# Shaping a minibinder against a DUF1392 protein

Target, a DUF1392 domain-containing protein from Nostocaceae: MEAITELEKCWYLSPPWGREIPPVEVNLWERVYLKASRTFGYCSGIRWSKGEWVYFIDVEDEVVHATKHEIVATGRMEPNTVKKPAYVIGDRVMLVGHAPGTRQRLVLGVQLVDRGWFYVVEWQSPMLVPTISMFNRSSLVREEDLVRVKV

Starting binder, a 70-residue helical minibinder: MDKRKFYRLIEDIVLNSTDIRDWIRAFHIAGELIFRLRKEGNPEYDEIISKLREYLKILRSKIKKALKSQ

Predicted complex (target, then binder):
């Protein structure tokens, strides 16, 4: 097989998260107020999307995706005993069972669902064909379905 | 962007799929679709948003049950 293709090179040269990324304004487990519904929930996850942070807010059995403009952070943390996530935003991962050197994915988000860690992962490059453009760029996967890519 | 195509995909997964990976994907897509539709502010989407919220709850329940079983 020939050397790394030009498409794979793009993954190493232009990571989307390496630009001006503002700090998060809501922390995991932080109690928040949802303005539109006038309800309290807590931040169960965070993702980077199209140049901004989007928060996963748990309200009873419902999860709401919200930006900083839609919520009021309280500074109060919900108690929890969940183990630390194995991956962080910015990590490079692959799906378990994929051949080495194909389909590397950037972790763009983390979300606690029940007692398990799930990750928003993004395709870095070769998906230039617009079949489902809105959702082609990310998917949610379980922690057990990922392995870390060696640097 | 064909938002109704994504709505129909989510509905099909809720009604017909038995695969946890489909449920997880639909759970994320439905949440993001609601988010995008609300940002547009078009009241013609209110019924779709309401139904998607129902589907989110069903999908979350399916995922939780599947994670408990070994």
């Amino acid at each position: 097989m020939e050397a790394i293709t030009e498409l794979e090179k793009c993954w190493y040269l232009s990571p989307p998260w390496g630009r001006e990324i503002p700090p998060v304004e809501v922390n995991l487990w932080e109690r928040v107020y949802l303005k539109a519904s006038r309800t309290f929930g807590y931040c169960s996850g965070i993702r980077w999307s199209k140049g901004e942070w989007v928060y996963f807010i748990d309200v009873e059995d419902e999860v709401v995706h919200a930006t900083k403009h839609e919520i009021v952070a309280t500074g109060r943390m919900e108690p929890n005993t969940v183990k630390k996530p194995a991956y962080v935003i910015g990590d490079r991962v692959m799906l378990v069972g994929h051949a080495p050197g194909t389909r590397q994915r950037l972790v763009l988000g983390v979300q606690l669902v029940d007692r398990g860690w799930f990750y928003v992962v993004e395709w870095q490059s070769p998906m230039l064909v617009p079949t489902i453009s809105m959702f082609n760029r990310s998917s949610l996967v379980r922690e057990e379905d990922l392995v870390r890519v060696k640097v | 962007m064909d938002k109704r195509k994504f709505y129909r995909l989510i509905e099909d997964i809720v009604l017909n799929s038995t695969d946890i990976r489909d449920w997880i994907r639909a759970f994320h897509i439905a949440g993001e679709l609601i988010f995008r539709l609300r940002k547009e502010g078009n009241p013609e989407y209110d019924e779709i948003i309401s139904k998607l919220r129902e589907y989110l709850k069903i999908l979350r329940s399916k995922i939780k049950k599947a994670l408990k079983s070994q």

The site is mostly strand, with neighbouring helices and loops. It mixes nonpolar target residues such as V54, F118, F135 and L140 with charged ones such as R47, E62 and R142.

All structures and binding outcomes here are computer predictions, not measurements. Each variant carries substitutions in the binder and is compared with its parent, the best design so far.

## Helices 2 and 3

Binder R36, on helix 2, rests on target M134 near the like charge of target K50; I49, on helix 3, has no stable contact. What is R36A/I49Y likely to do to binding?

Result: Likely nothing, and the parent stays. Neither new residue holds a contact, so reduced repulsion may offset lost packing.

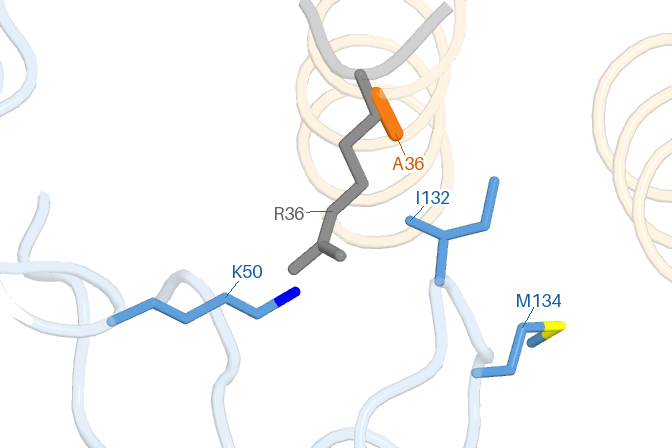
R36A beside target K50, I132 and M134, with the old side chain gray, the new one orange and target residues blue. Throughout, dashed lines are the polar contacts of just the one model drawn; a bond that most other predictions lack is treated as absent in the text.

On helix 2, binder I24 lies against target F118, L140 and R142, and F35 against target V54, H65, A66 and T67. How would you summarise the binding consequence of I24M/F35H?

Result: Greatly reduced predicted binding. The variant has no reliable placement on the target. Flexible methionine and polar histidine may fit these patches poorly, though either could be responsible.

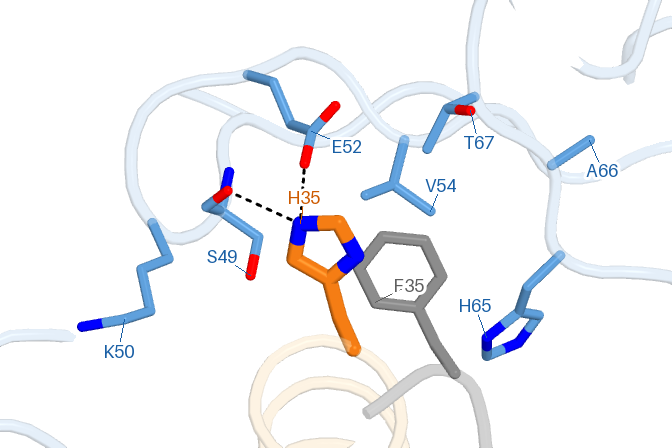
F35H with target V54, H65, A66 and T67.

Binder F35 covers that same patch, while R60, on helix 3, forms a salt bridge with target D58. Does F35S/R60H favour binding or disfavour it?

Result: The prediction strongly disfavours it, and no dependable binding mode emerges. Both variants that replace F35 fare badly, suggesting a need for its large nonpolar ring, although each includes another substitution.

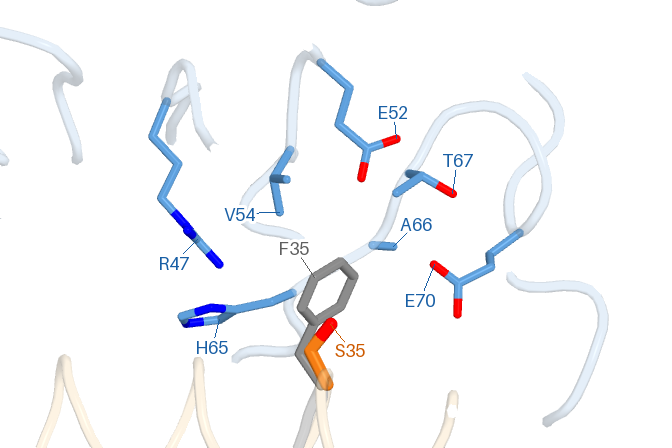
F35S, overlaid on the parent's pose, near target V54, H65, A66 and T67.

Late in helix 3, binder K64 touches target D114 and L67 touches target F118. What is K64M/L67F likely to do to binding?

Result: Likely diminish it greatly, leaving the binder's position uncertain. Methionine gives up a positive charge beside an aspartate, and phenylalanine may crowd target F118.

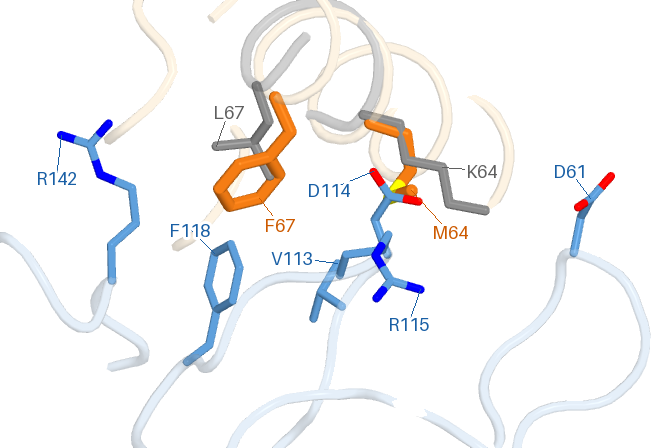
K64M and L67F, overlaid on the parent's pose, near target D114 and F118.

## Helix 1 and the polar contacts

Binder D2 and L9, both on helix 1, make no lasting contact with the target. How would you summarise the effect of D2E/L9E on binding?

Result: Enhanced predicted binding, making this variant the new parent. Neither glutamate engages the target, but salt bridges appear from binder E32 to target R47 and from binder K57 to target E62. The effect seems indirect, perhaps a small shift in how the helices sit.

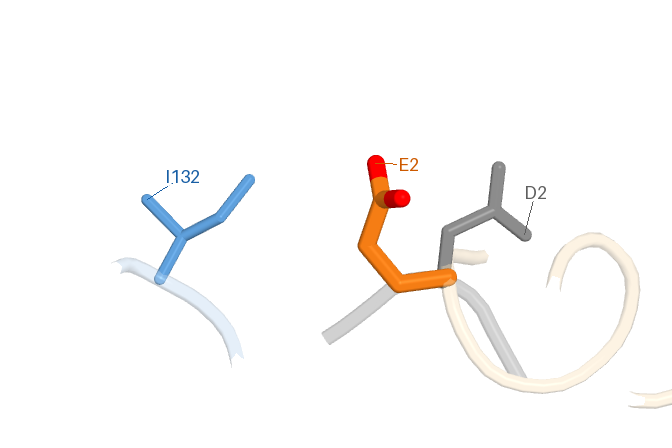
D2E with target I132.

In this parent, binder E32 pairs with target R47 and packs against target F135, while K39, also on helix 2, pairs with target E70. Does E32K/K39Q favour binding or disfavour it?

Result: It is predicted to disfavour it sharply, with no convincing complex. Neither salt bridge can survive, and lysine at 32 would probably repel target R47.

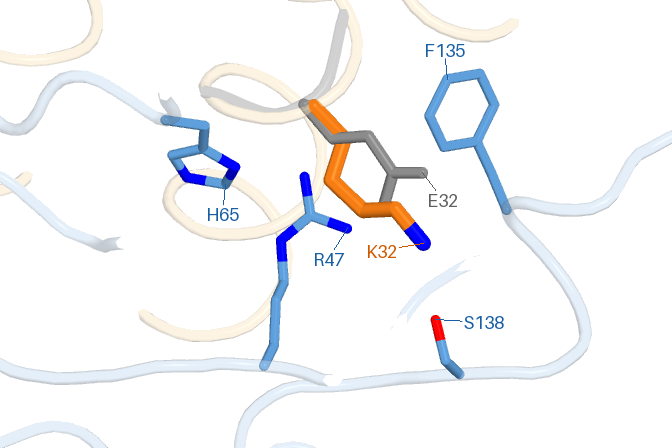
E32K, overlaid on the parent's pose, near target R47 and F135.

Binder K39 bridges to target E70, and R53, on helix 3, to target E62. What is K39F/R53Y likely to do to binding?

Result: Likely weaken it considerably. F39 only grazes target E52, and Y53 settles against target V64. This modest aromatic packing seems a poor exchange for two charge pairs.

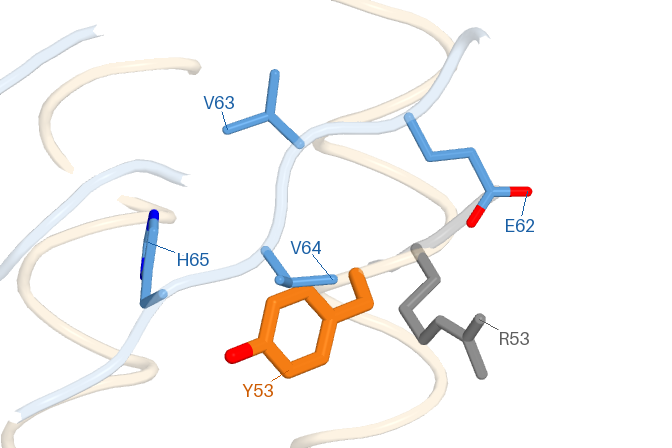
R53Y with target E62, V63, V64 and H65.

On helix 2, binder I20 touches target R142, and K39 retains its pairing with target E70. How would you summarise the binding consequence of I20M/K39Q?

Result: Essentially unaltered predicted binding, so the parent is kept. M20 still touches target R142, while Q39 finds no regular partner. The salt bridge from 39 looks dispensable, pointing to E32K as the likelier problem in E32K/K39Q.

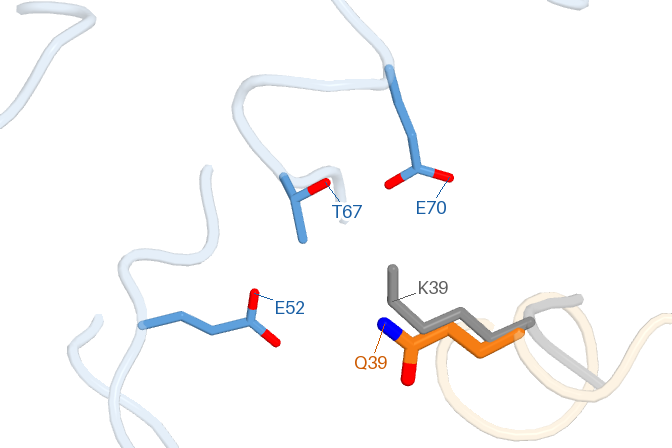
K39Q with target E52, T67 and E70.

Binder E2 has no steady partner, whereas K39 has target E70. Does E2P/K39Y favour binding or disfavour it?

Result: The prediction heavily disfavours it. Neither new residue holds a contact, and binder F35 loses target A66. Since glutamine was tolerated at 39, the missing salt bridge is an unlikely sole cause. An aromatic ring there, or proline in helix 1, may disturb the fit.

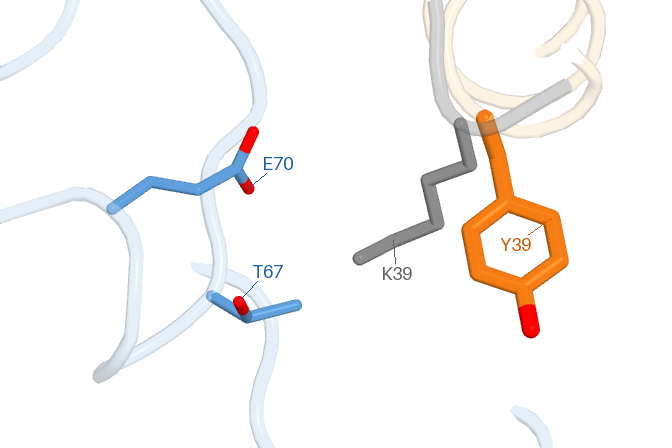
K39Y with target T67 and E70.

## The C-terminal end

Binder R60 pairs with target D58 and rests on target D61. The binder's last residue, Q70, brushes target R142 and E144. What is R60L/Q70E likely to do to binding?

Result: Likely enhance it, and this variant becomes the parent. Binder E70 forms a salt bridge with target R142, despite the like charge of target E144 nearby. L60 only skims target D61, E62, V63 and V113, while binder F27 and L56 gain packing on target L140 and E62, respectively. Either substitution, or both, could account for the gain.

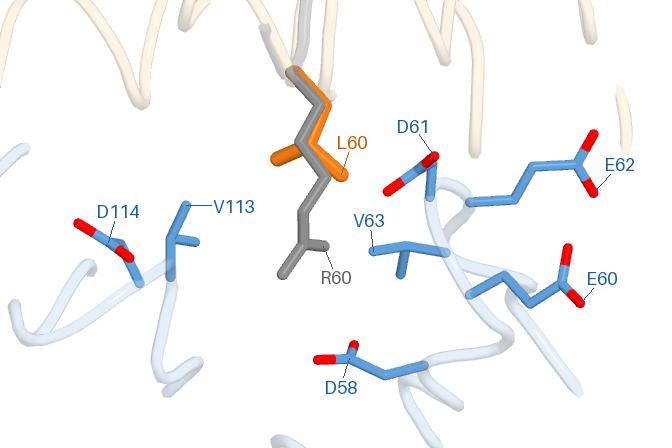
R60L with target D58, D61, E62, V63 and V113.

## Around target F135, F118 and H65

Binder F6, on helix 1, lies against target S133 and F135; E32 also touches F135 and pairs with target R47. How would you summarise the effect of F6A/E32K on binding?

Result: Much weaker predicted binding, with no trustworthy placement. Alanine removes a ring from beside target F135, and lysine again reverses the charge facing R47. Both are plausible causes.

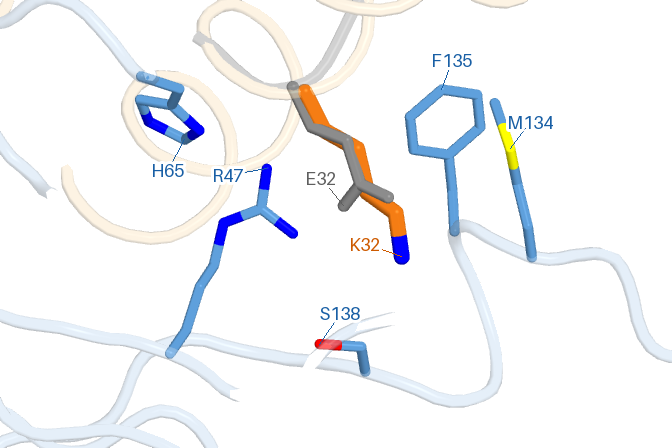
E32K, overlaid on the parent's pose, near target R47, M134 and F135.

Binder I24 sits against target F118, L140 and R142, while R36 lies near target K50. Does I24R/R36L favour binding or disfavour it?

Result: It is predicted to disfavour it severely, and the binder finds no settled position. Since R36A was tolerated earlier, suspicion falls on R24, which would bring positive charge into a largely nonpolar patch beside target R142.

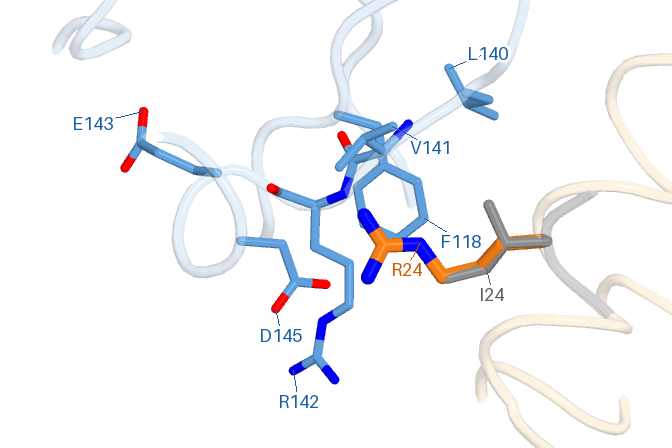
I24R, overlaid on the parent's pose, near target F118, L140 and R142.

Binder E2 has no stable contact, and L60 lightly touches target D61, E62, V63 and V113. What is E2R/L60A likely to do to binding?

Result: Likely diminish it greatly; no credible complex forms. The parent's sparse contacts at these positions do not explain so large a drop.

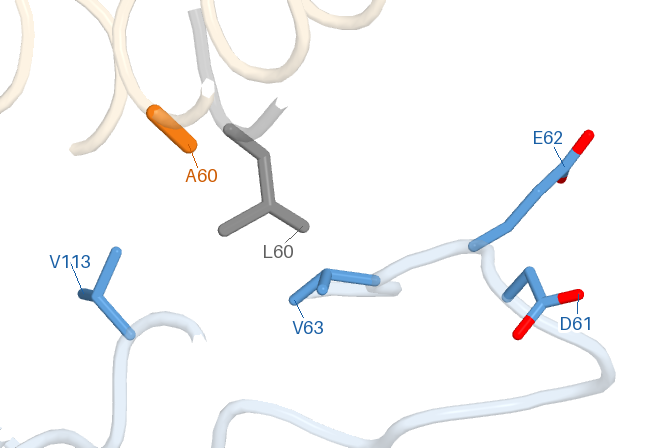
L60A with target D61, E62, V63 and V113.

On helix 2, binder I24 meets target F118, L140 and R142, and L33 meets target F135. How would you summarise the binding consequence of I24L/L33Q?

Result: Reduced predicted binding. L24 keeps the same partners, but Q33 loses target F135, as do binder F6 and E32. Polar glutamine probably loosens the cluster around that ring, though I24L may contribute.

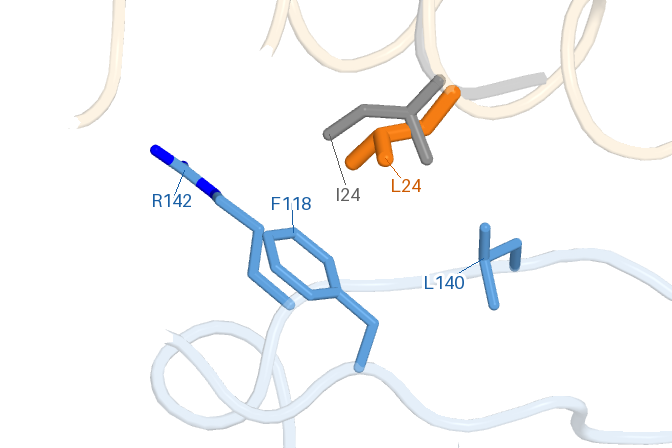
I24L with target F118, L140 and R142.

Binder R38, on helix 2, hydrogen-bonds to the backbone of target H65 and pairs with target E70. L60 just reaches target D61, E62, V63 and V113. Does R38Y/L60M favour binding or disfavour it?

Result: The prediction strongly disfavours it. M60 packs against target V63 and V113, but Y38 merely rests on target E70, and binder F35 loses target H65 and A66. The arginine's polar bonds may help keep F35 seated.

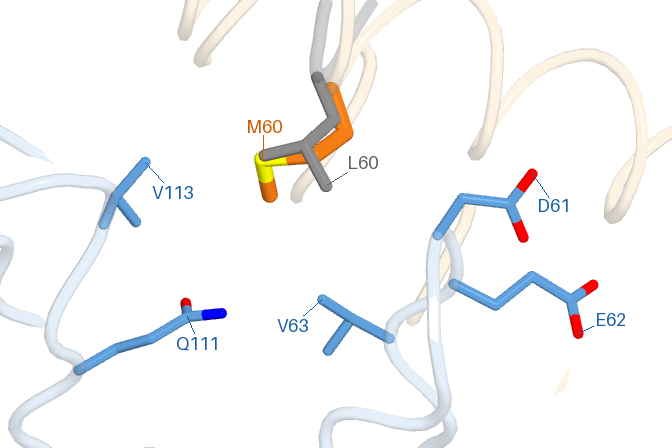
L60M with target E62, V63, Q111 and V113.

Binder G31, on helix 2, grazes target H65, while E32 contacts target R47 and F135. What is G31A/E32D likely to do to binding?

Result: Likely diminish it. A31 packs on target H65 and D32 keeps the salt bridge, but binder residues 32 and 33 both lose target F135. Aspartate may be too short to serve both partners, or the added methyl may nudge the helix away.

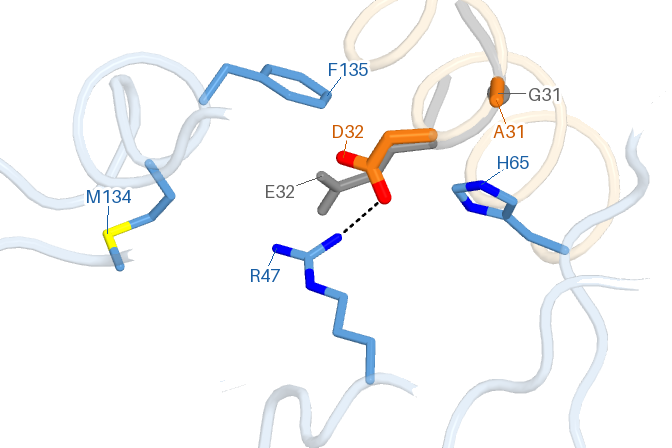
G31A and E32D with target R47, H65, M134 and F135.

## The whole interface

The best design carries D2E/L9E/R60L/Q70E. It has a confidently modelled interface and is predicted to bind better than the starting binder.

Final sequence: MEKRKFYREIEDIVLNSTDIRDWIRAFHIAGELIFRLRKEGNPEYDEIISKLREYLKILLSKIKKALKSE

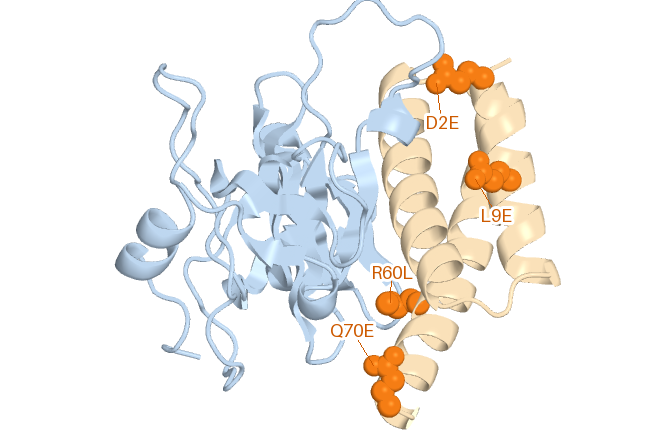
The final complex, with the target pale blue, the binder pale orange and side chains that differ from the start as orange spheres.

## What the target wants

Substitutions came in pairs, so preferences at single positions are inferences. The predictions favour a nonpolar core centred on helix 2: binder I24 against target F118 and L140, F35 over target V54 and H65 to T67, and L33 joining F6 around target F135. Binder F27 and H28 add packing on target L140, while I63 and L67 cover target F118.

Around this core, they favour complementary charges: binder E32 with target R47, R38 with target E70, R53 with target E62, K64 near target D114, and binder E70 with target R142. Leucine at binder 60 and glutamates at 2 and 9 belong to the favoured combination despite little direct contact. Binder A36 and Q39 appear tolerated.

The predictions discourage positive charge at binder 24 or 32, small or polar replacements for F6, L33 or F35, and aromatic rings at 38, 39, 53 or 67. Even the conservative G31A/E32D is disfavoured, so side-chain size appears to matter alongside charge.